The starting design was a nanobody (VHH) against profilin, an actin-binding protein, from a Dothideomycetes fungus.

Target sequence: MREVVNAFKDKGDATGVKAVQSTGLHIAGEKFIVLKADERSLYGKKGREGIVIVKTTQALLVTHYPETVQPGAAANTVEQLADYLIGVGY

Starting design: EVQLQASGGGLVQAGGSLRLSCAASGRTSSTHAMAWFRQAPGKEREFVTAIDFFGDITSYTDSVKGRFTISRDNAKNTVYLEMNSLKPEDTAVYYCATRASGSTYLWYRPGQYAYWGQGTQVTVSS

Backbone model:
């Protein structure tokens, strides 16, 4: 989780590209190629599987999706849940 | 801090085709969904189509379904609108827009978009 917190704190370069987009993101001994990293969201890929991490006011939503799920569908689901949680104070 | 440049408009006869491009620059890490809106003279800006970051989810307004196709190339920070079987009622200034949210919630509403391109004119003659 320390890498995730640091990735959200990283302001990035002039285009917003963060360090994790070069180094990858390491979670539970697994490396994910970072496809997108901004102030609220991290999207990572390992083969055909992936991870979606979205920050809310009080929590991090960490979701793994298998190869049978489209990345956009997974991201949309997590982002909508994050919007709901933010709206109720979480 | 995100700049969007729309291009590819022009004059075309009914039944013709055009391809619009919208290139993002600046702090492109802040872009997620990309959308096209259009505005005909004297009318409000209306939703045409949107695409998520991955290109997995798209939406189209009913009047363009089957004729228009949205796509994106994230390596170029560019979204495209392929317009076929153009009709005079497609005449408008076409605007691209982007939002920071990764969700599709209300993405057909102009107010959900933080950054807008200057637009490109599409004119379809009969």
């Amino acid at each position: 989780m320390r890498e995730v917190v640091n990735a959200f704190k990283d302001k990035g370069d002039a285009t917003g590209v963060k360090a994790v987009q070069s180094t990858g993101l390491h979670i539970a001994g697994e490396k994910f190629i970072v496809l997108k990293a901004d102030e609220r969201s991290l999207y990572g890929k390992k083969g055909r599987e992936g991870i979606v991490i979205v920050k809310t006011t009080q929590a991090l939503l960490v979701t793994h999706y298998p190869e049978t799920v489209q990345p956009g569908a997974a991201a949309n689901t997590v982002e909508q849940l994050a919007d709901y949680l933010i709206g109720v104070g979480y | 801090e995100v700049q969007l440049q729309a291009s590819g408009g022009g004059l075309v006869q009914a039944g013709g085709s055009l391809r619009l491009s919208c290139a993002a620059s600046g702090r492109t890490s802040s872009t997620h969904a990309m959308a096209w809106f259009r505005q005909a003279p004297g009318k409000e800006r209306e939703f045409v189509t949107a695409i998520d970051f991955f290109g997995d989810i798209t939406s189209y307004t009913d009047s363009v379904k089957g004729r228009f196709t949205i796509s994106r190339d994230n390596a170029k920070n560019t979204v495209y609108l392929e317009m076929n079987s153009l009709k005079p009622e497609d005449t408008a200034v076409y605007y691209c827009a982007t939002r920071a949210s990764g969700s599709t919630y209300l993405w057909y509403r102009p107010g959900q978009y933080a950054y807008w391109g200057q637009g490109t004119q599409v004119t379809v003659s009969s």

Residues are numbered sequentially along each chain, not by an antibody scheme. All structures and effects were computed, not measured, by comparing how well predicted interfaces scored.

The binder's CDR1 lay along a target loop, where R27, T28 and S29 hydrogen-bonded to the backbone of target K11, D13, T15 and G16. Binder H32 and F53 rested against the target's strand residues K36 and Y43. From CDR2, F54 and D56 met the start of the target helix at P71 and G72. Farther along that helix, S103 and T104 of CDR3 reached target N76, E79, Q80 and D83. Each variant was built on the best design so far, the current lead, and compared with it.

## Variant 1: T28H, H32V, D52Q, D56H

In CDR1, T28 had bonded backbone to backbone with target T15, while H32 touched target K36 and Y43 and hydrogen-bonded to D38. In CDR2, D52 grazed target G72, and D56 contacted Q70 and bonded to the G72 backbone. Predicted binding was far weaker. No reliable pose emerged, so the damage could not be traced to any one edit.

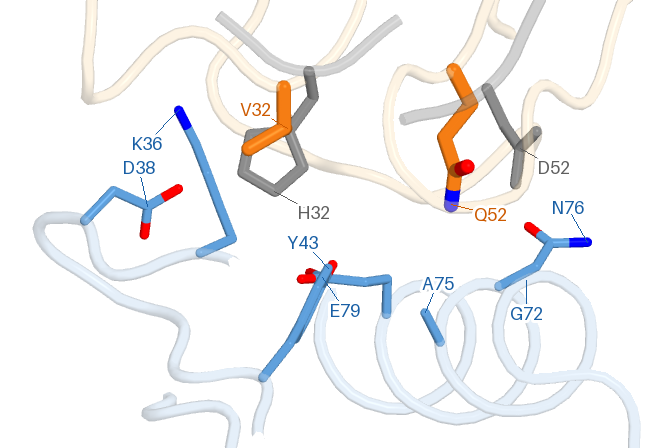
H32V and D52Q near target K36, D38, Y43 and G72, with old side chains gray, new ones orange and target residues blue. In every panel, a dashed line is a polar contact in that particular model; the text follows the consensus of the predictions, so the two can differ.

## Variant 2: S29F, H32Y, G102S

Binder S29 had hydrogen-bonded to target T15, G16 and K36, H32 sat by D38, and G102 in CDR3 only brushed Y43, N76 and E79. The calculation disfavored this combination. Y32 still bonded to target D38 and S102 touched Y43, but F29 kept only its backbone bond to K36, and binder R27 lost its bonds to the loop. A bulky ring replacing serine may have pushed CDR1 away, though it was not tested alone.

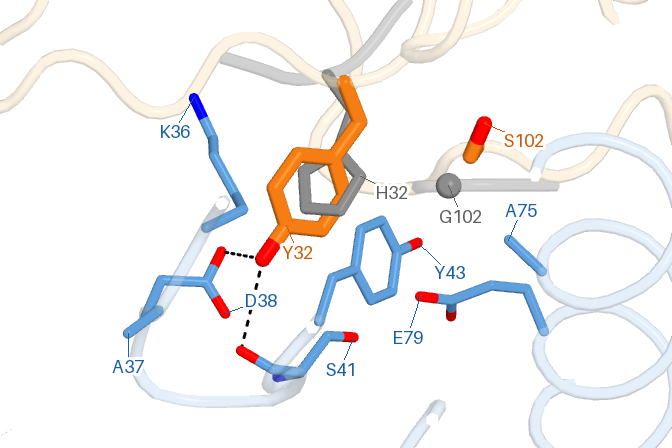
H32Y and G102S beside target K36, D38, S41 and Y43.

## Variant 3: S103N

In CDR3, S103 had lain against target E79 and Q80 and hydrogen-bonded to D83. Predicted binding was essentially unchanged, and the lead stayed. Asparagine, also a small hydrogen-bond donor, reproduced these contacts, although binder R27 and T104 lost bonds to target D13 and Q80, respectively.

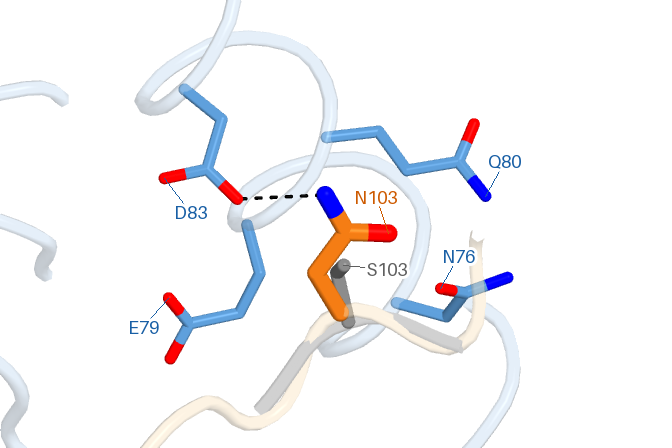
S103N with target E79, Q80 and D83.

## Variant 4: T31A, D52N, T104Y

Binder T31 had met target K36 through its backbone, D52 lay at the edge of G72, and T104 hydrogen-bonded to N76 and Q80. This variant was a poorer predicted binder. A31 and N52 behaved like their predecessors. Y104 kept the backbone bond and packing with target N76 but lost the side-chain bonds, and binder I57 left N76. The ring may have been too large here, but the edits were not separated.

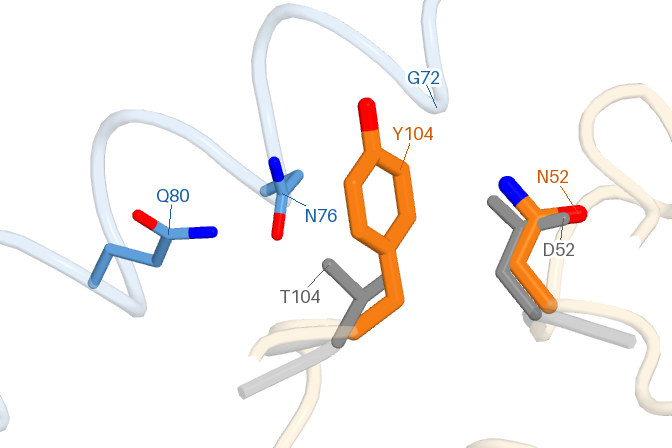
T104Y and D52N with target G72, N76 and Q80.

## Variant 5: F53P

The ring of F53 in CDR2 had rested on target K36 and Y43. The edit came out behind in the prediction. Proline made no lasting contact, and R27 lost its bonds to the target loop. New contacts from binder S30, F54 and A100 apparently could not replace an aromatic ring covering the strand surface.

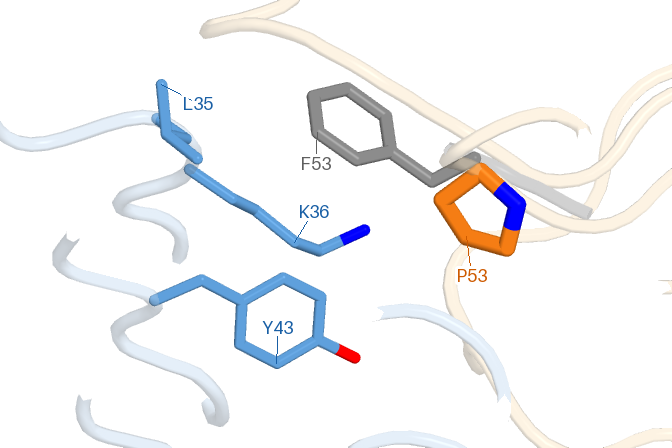
F53P with target L35, K36 and Y43.

## Variant 6: T31L

T31 in CDR1 had reached target K36 only through its backbone. The calculation showed no real preference, so the edit was not kept. Leucine made the same bond, as expected for a contact that does not involve the side chain.

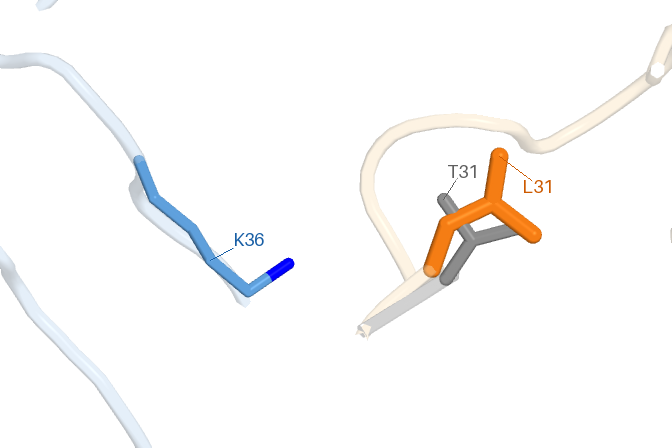
T31L beside target K36.

## Variant 7: S30P

S30 in CDR1 had no persistent contact with the target. The variant finished about level with the current lead in the prediction and was set aside. P30 gained a backbone bond to target K36, and binder S29 and H32 found bonds to A37 and S41, but R27 and S29 lost some hold on the target loop. Gains and losses seem to have cancelled.

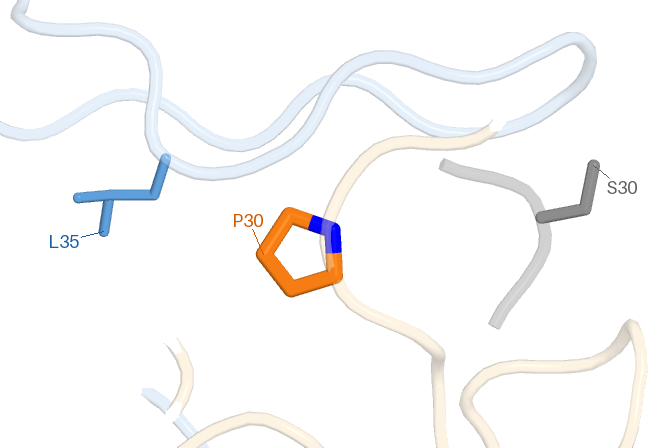
S30P near target L35, with the old binder laid onto the new pose.

## Variant 8: F53L

This edit put a branched aliphatic side chain in place of the ring that lay on target K36 and Y43. It was expected to hurt binding. L53 retained K36 but lost Y43, and in CDR3 the side-chain bonds to target Q80 and D83 disappeared. Together with proline, this suggests that position 53 needs the reach and flat face of a ring.

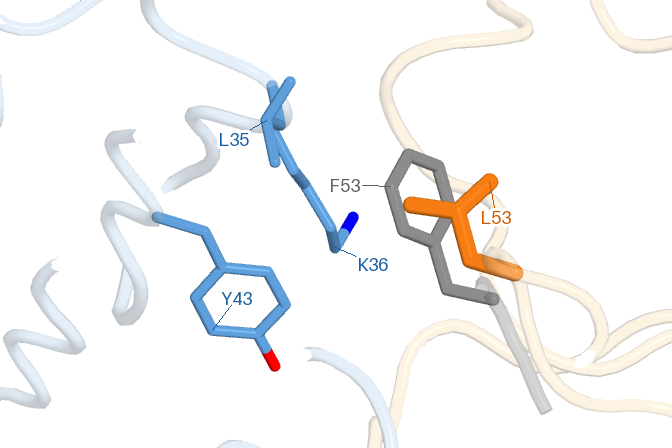
F53L with target L35, K36 and Y43.

## Variant 9: T104L

T104 in CDR3 had packed against target N76, bonding to it through both backbone and side chain, and had also bonded to Q80. Predicted binding was stronger, and this variant became the current lead. Leucine kept the backbone bond and packing at N76, while neighboring binder Y105 settled against Q80. The hydroxyl was evidently dispensable. A medium-sized nonpolar side chain may cover this helix face better than either threonine or a large ring.

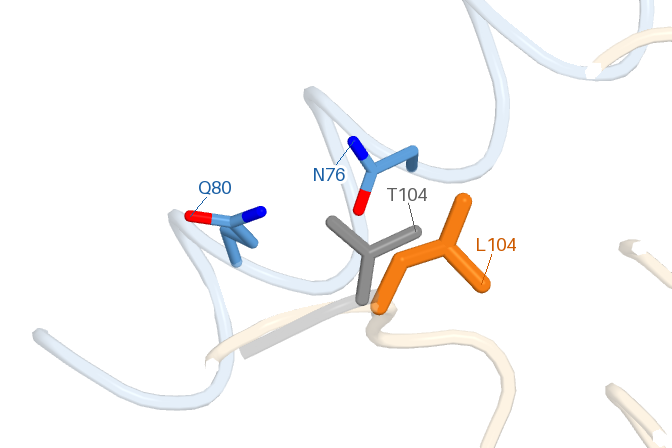
T104L with target N76 and Q80.

## Variant 10: T31I, D52N, S103N

In the current lead, T31 made its backbone bond to target K36, D52 skimmed G72, and S103 touched E79 and bonded to D83. The calculation favored the combination, and all three edits were carried forward. I31 and N52 kept the old contacts, N103 added packing on target Q80, and binder F54 and I57 gained contact with A75 and G72. Removing a negative charge near an acidic helix may have helped. However, S103N alone had been neutral and D52N had appeared in a disfavored variant, so the source of the gain remained unclear.

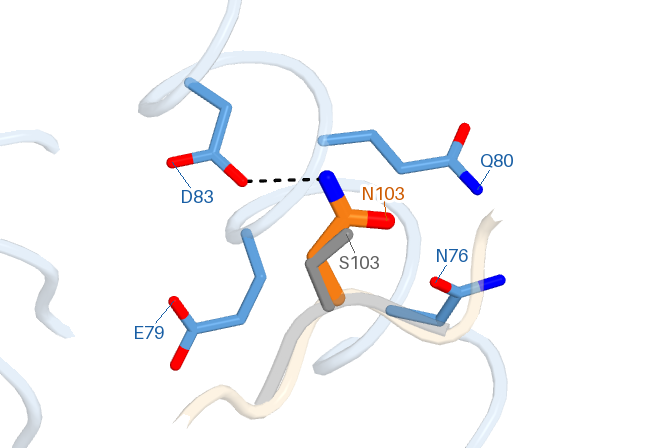
S103N with target N76, E79, Q80 and D83.

## Variant 11: F54Y, R99A, A100N, Y108Q

F54 in CDR2 had lain among target Y43, P71, G72 and A75, whereas R99, A100 and Y108 in CDR3 had no stable target contacts. The result was a better predicted binder and, with all four edits, the new lead. Y54 exchanged target A75 for L35, keeping a ring between strand and helix. The CDR3 replacements still did not engage the target, but might have altered the loop's shape, so tyrosine cannot take sole credit.

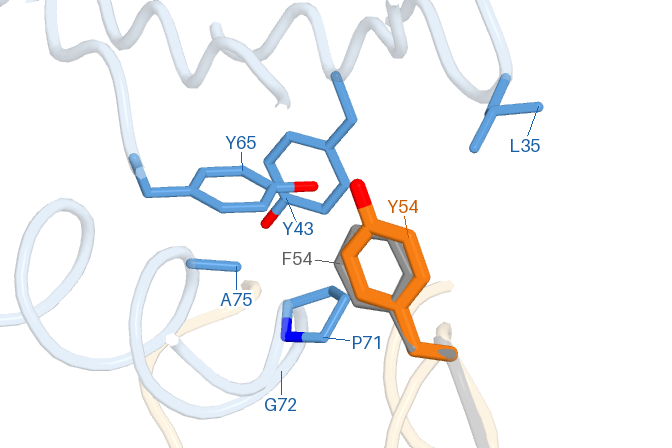
F54Y among target L35, Y43, P71, G72 and A75.

## Variant 12: Y54M

Binder Y54 had spanned target L35, Y43, P71 and G72. With methionine, the design fell far behind in the prediction. M54 reached only Y43 and P71, and binder T28 lost its backbone bond to target T15. A slim, flexible chain probably could not fill the space that either aromatic ring had occupied.

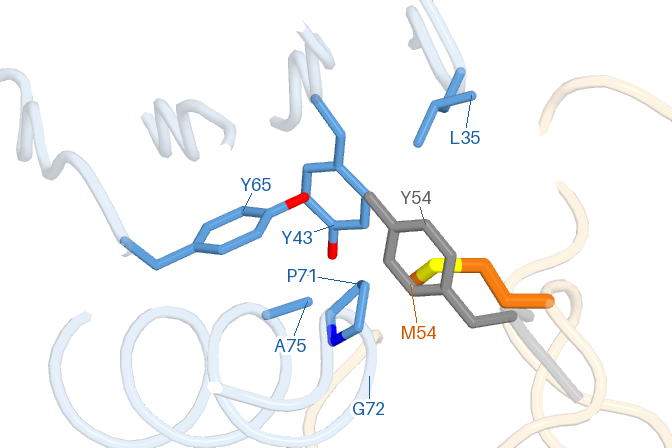
Y54M among target L35, Y43, P71 and G72.

## Variant 13: G26Q

G26 in CDR1 had made only glancing contact with target A14 and T15. Replacing it greatly weakened predicted binding. Q26 merely grazed T15, while binder R27 and T28 lost their bonds to the target loop's backbone. Glycine can adopt backbone angles that other residues resist, and it may have been positioning these neighbors.

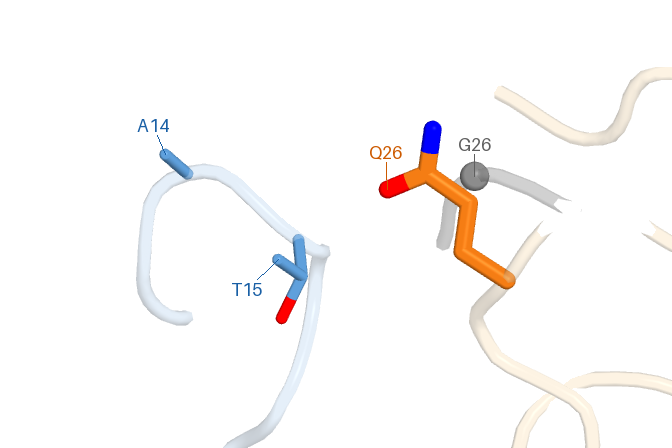
G26Q by target A14 and T15, with the old binder laid onto the new pose.

## Variant 14: G26T, S29Y, D56T, G102H

Binder G26 and S29 had lain along the target loop at T15, D56 bonded to Q70 and G72, and G102 sat lightly by Y43, N76 and E79. The calculation strongly disfavored this set and gave no trustworthy pose. Crowding at the glycines and serine is plausible, but no individual cause could be identified.

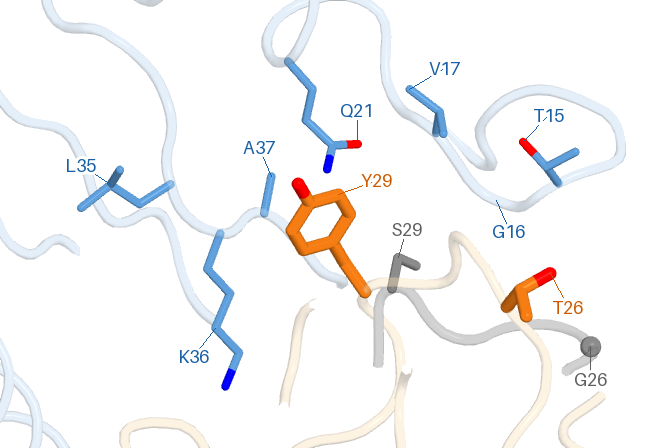
S29Y and G26T near target T15, G16 and K36.

## Variant 15: R27Y, Y54F, G102N

Binder R27 had bonded to the backbone of target K11 and D13, Y54 bridged strand and helix, and G102 scarcely met the target. This was a much poorer predicted binder. Y27 traded those bonds for one to target E39, F54 returned from L35 to A75, and N102 took up contact with E79 as binder N103 lost it. Since phenylalanine had served in earlier leads, the other edits are likelier causes, though neither was isolated.

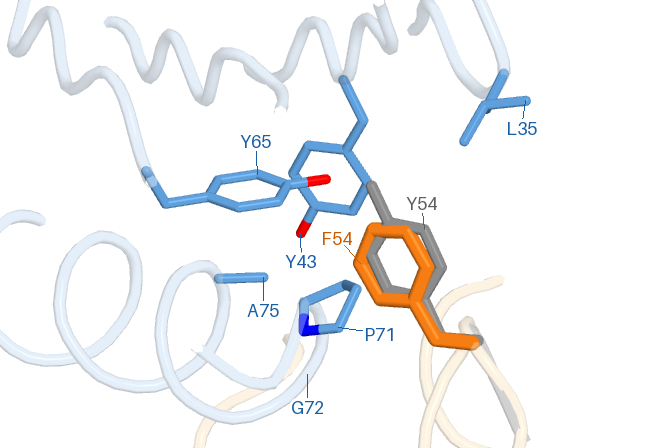
Y54F among target L35, Y43, P71 and A75.

## Variant 16: H32Q

H32 in CDR1 had packed against target K36 and Y43 while hydrogen-bonding to D38. Glutamine was expected to hurt binding. It preserved the packing but bonded to Y43 instead of D38. Histidine's compact ring may be better at combining close packing with a bond to that carboxylate.

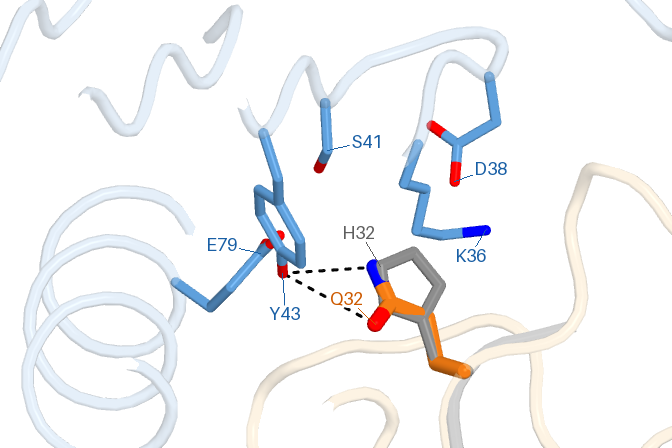
H32Q with target K36, D38 and Y43.

## Variant 17: D56R

D56 in CDR2 had contacted target Q70 and bonded to the backbone of G72. Predicted binding became far weaker, and the model could not place the binder with confidence. Backbone NH groups at the start of a helix suit a short, negative side chain, so a long, positive one probably removed a useful anchor.

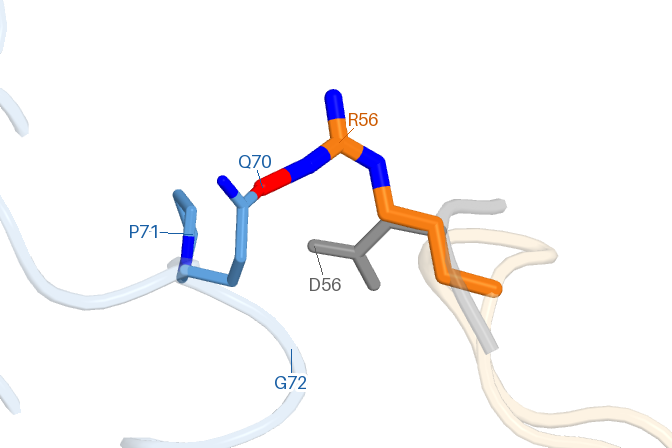
D56R with target Q70, P71 and G72.

## Variant 18: H32K

Here lysine replaced the histidine that sat on target K36 and Y43 and bonded to D38. The variant came out far behind in the prediction. K32 formed salt bridges with target D38 and E79, but it approached the positive R40 and gave up histidine's packing, while binder F53 lost Y43. Repulsion and lost packing probably outweighed the new charge pairs.

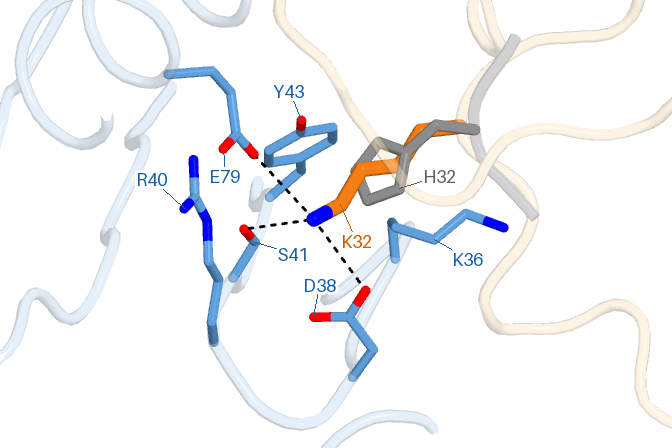
H32K with target K36, D38, R40, Y43 and E79.

## What the predictions favor

The best design was variant 11, carrying T31I, D52N, F54Y, R99A, A100N, S103N, T104L and Y108Q. Its interface was confidently modelled, and its predicted binding was far stronger than at the start.

Final design: EVQLQASGGGLVQAGGSLRLSCAASGRTSSIHAMAWFRQAPGKEREFVTAINFYGDITSYTDSVKGRFTISRDNAKNTVYLEMNSLKPEDTAVYYCATANSGNLYLWQRPGQYAYWGQGTQVTVSS

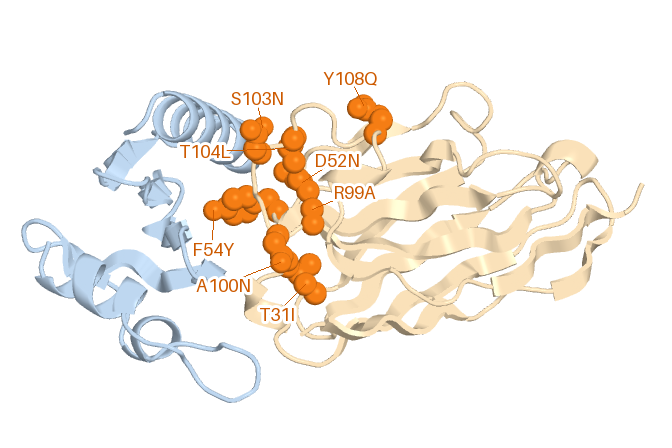
The final complex, with the target pale blue, the binder pale orange and side chains that differ from the start as orange spheres.

Along the target's K11 to G16 loop, the predictions favor a CDR1 that preserves backbone hydrogen bonds: glycine at binder position 26 and, on evidence from combined edits, arginine at 27 and a small serine at 29. Positions 30 and 31 were more tolerant. Over target L35, K36 and Y43, they favor aromatic rings at binder 53 and 54, with histidine at 32 reaching D38. On the helix, they favor aspartate at binder 56 by G72, a small polar donor at 103 for D83, and leucine at 104 against N76.

The changes to avoid, by these calculations, are removing the rings at 53 or 54, introducing a long, positive side chain at 32 or 56, and replacing G26. Enlarging G102 also warrants caution, although it was only tried alongside other edits.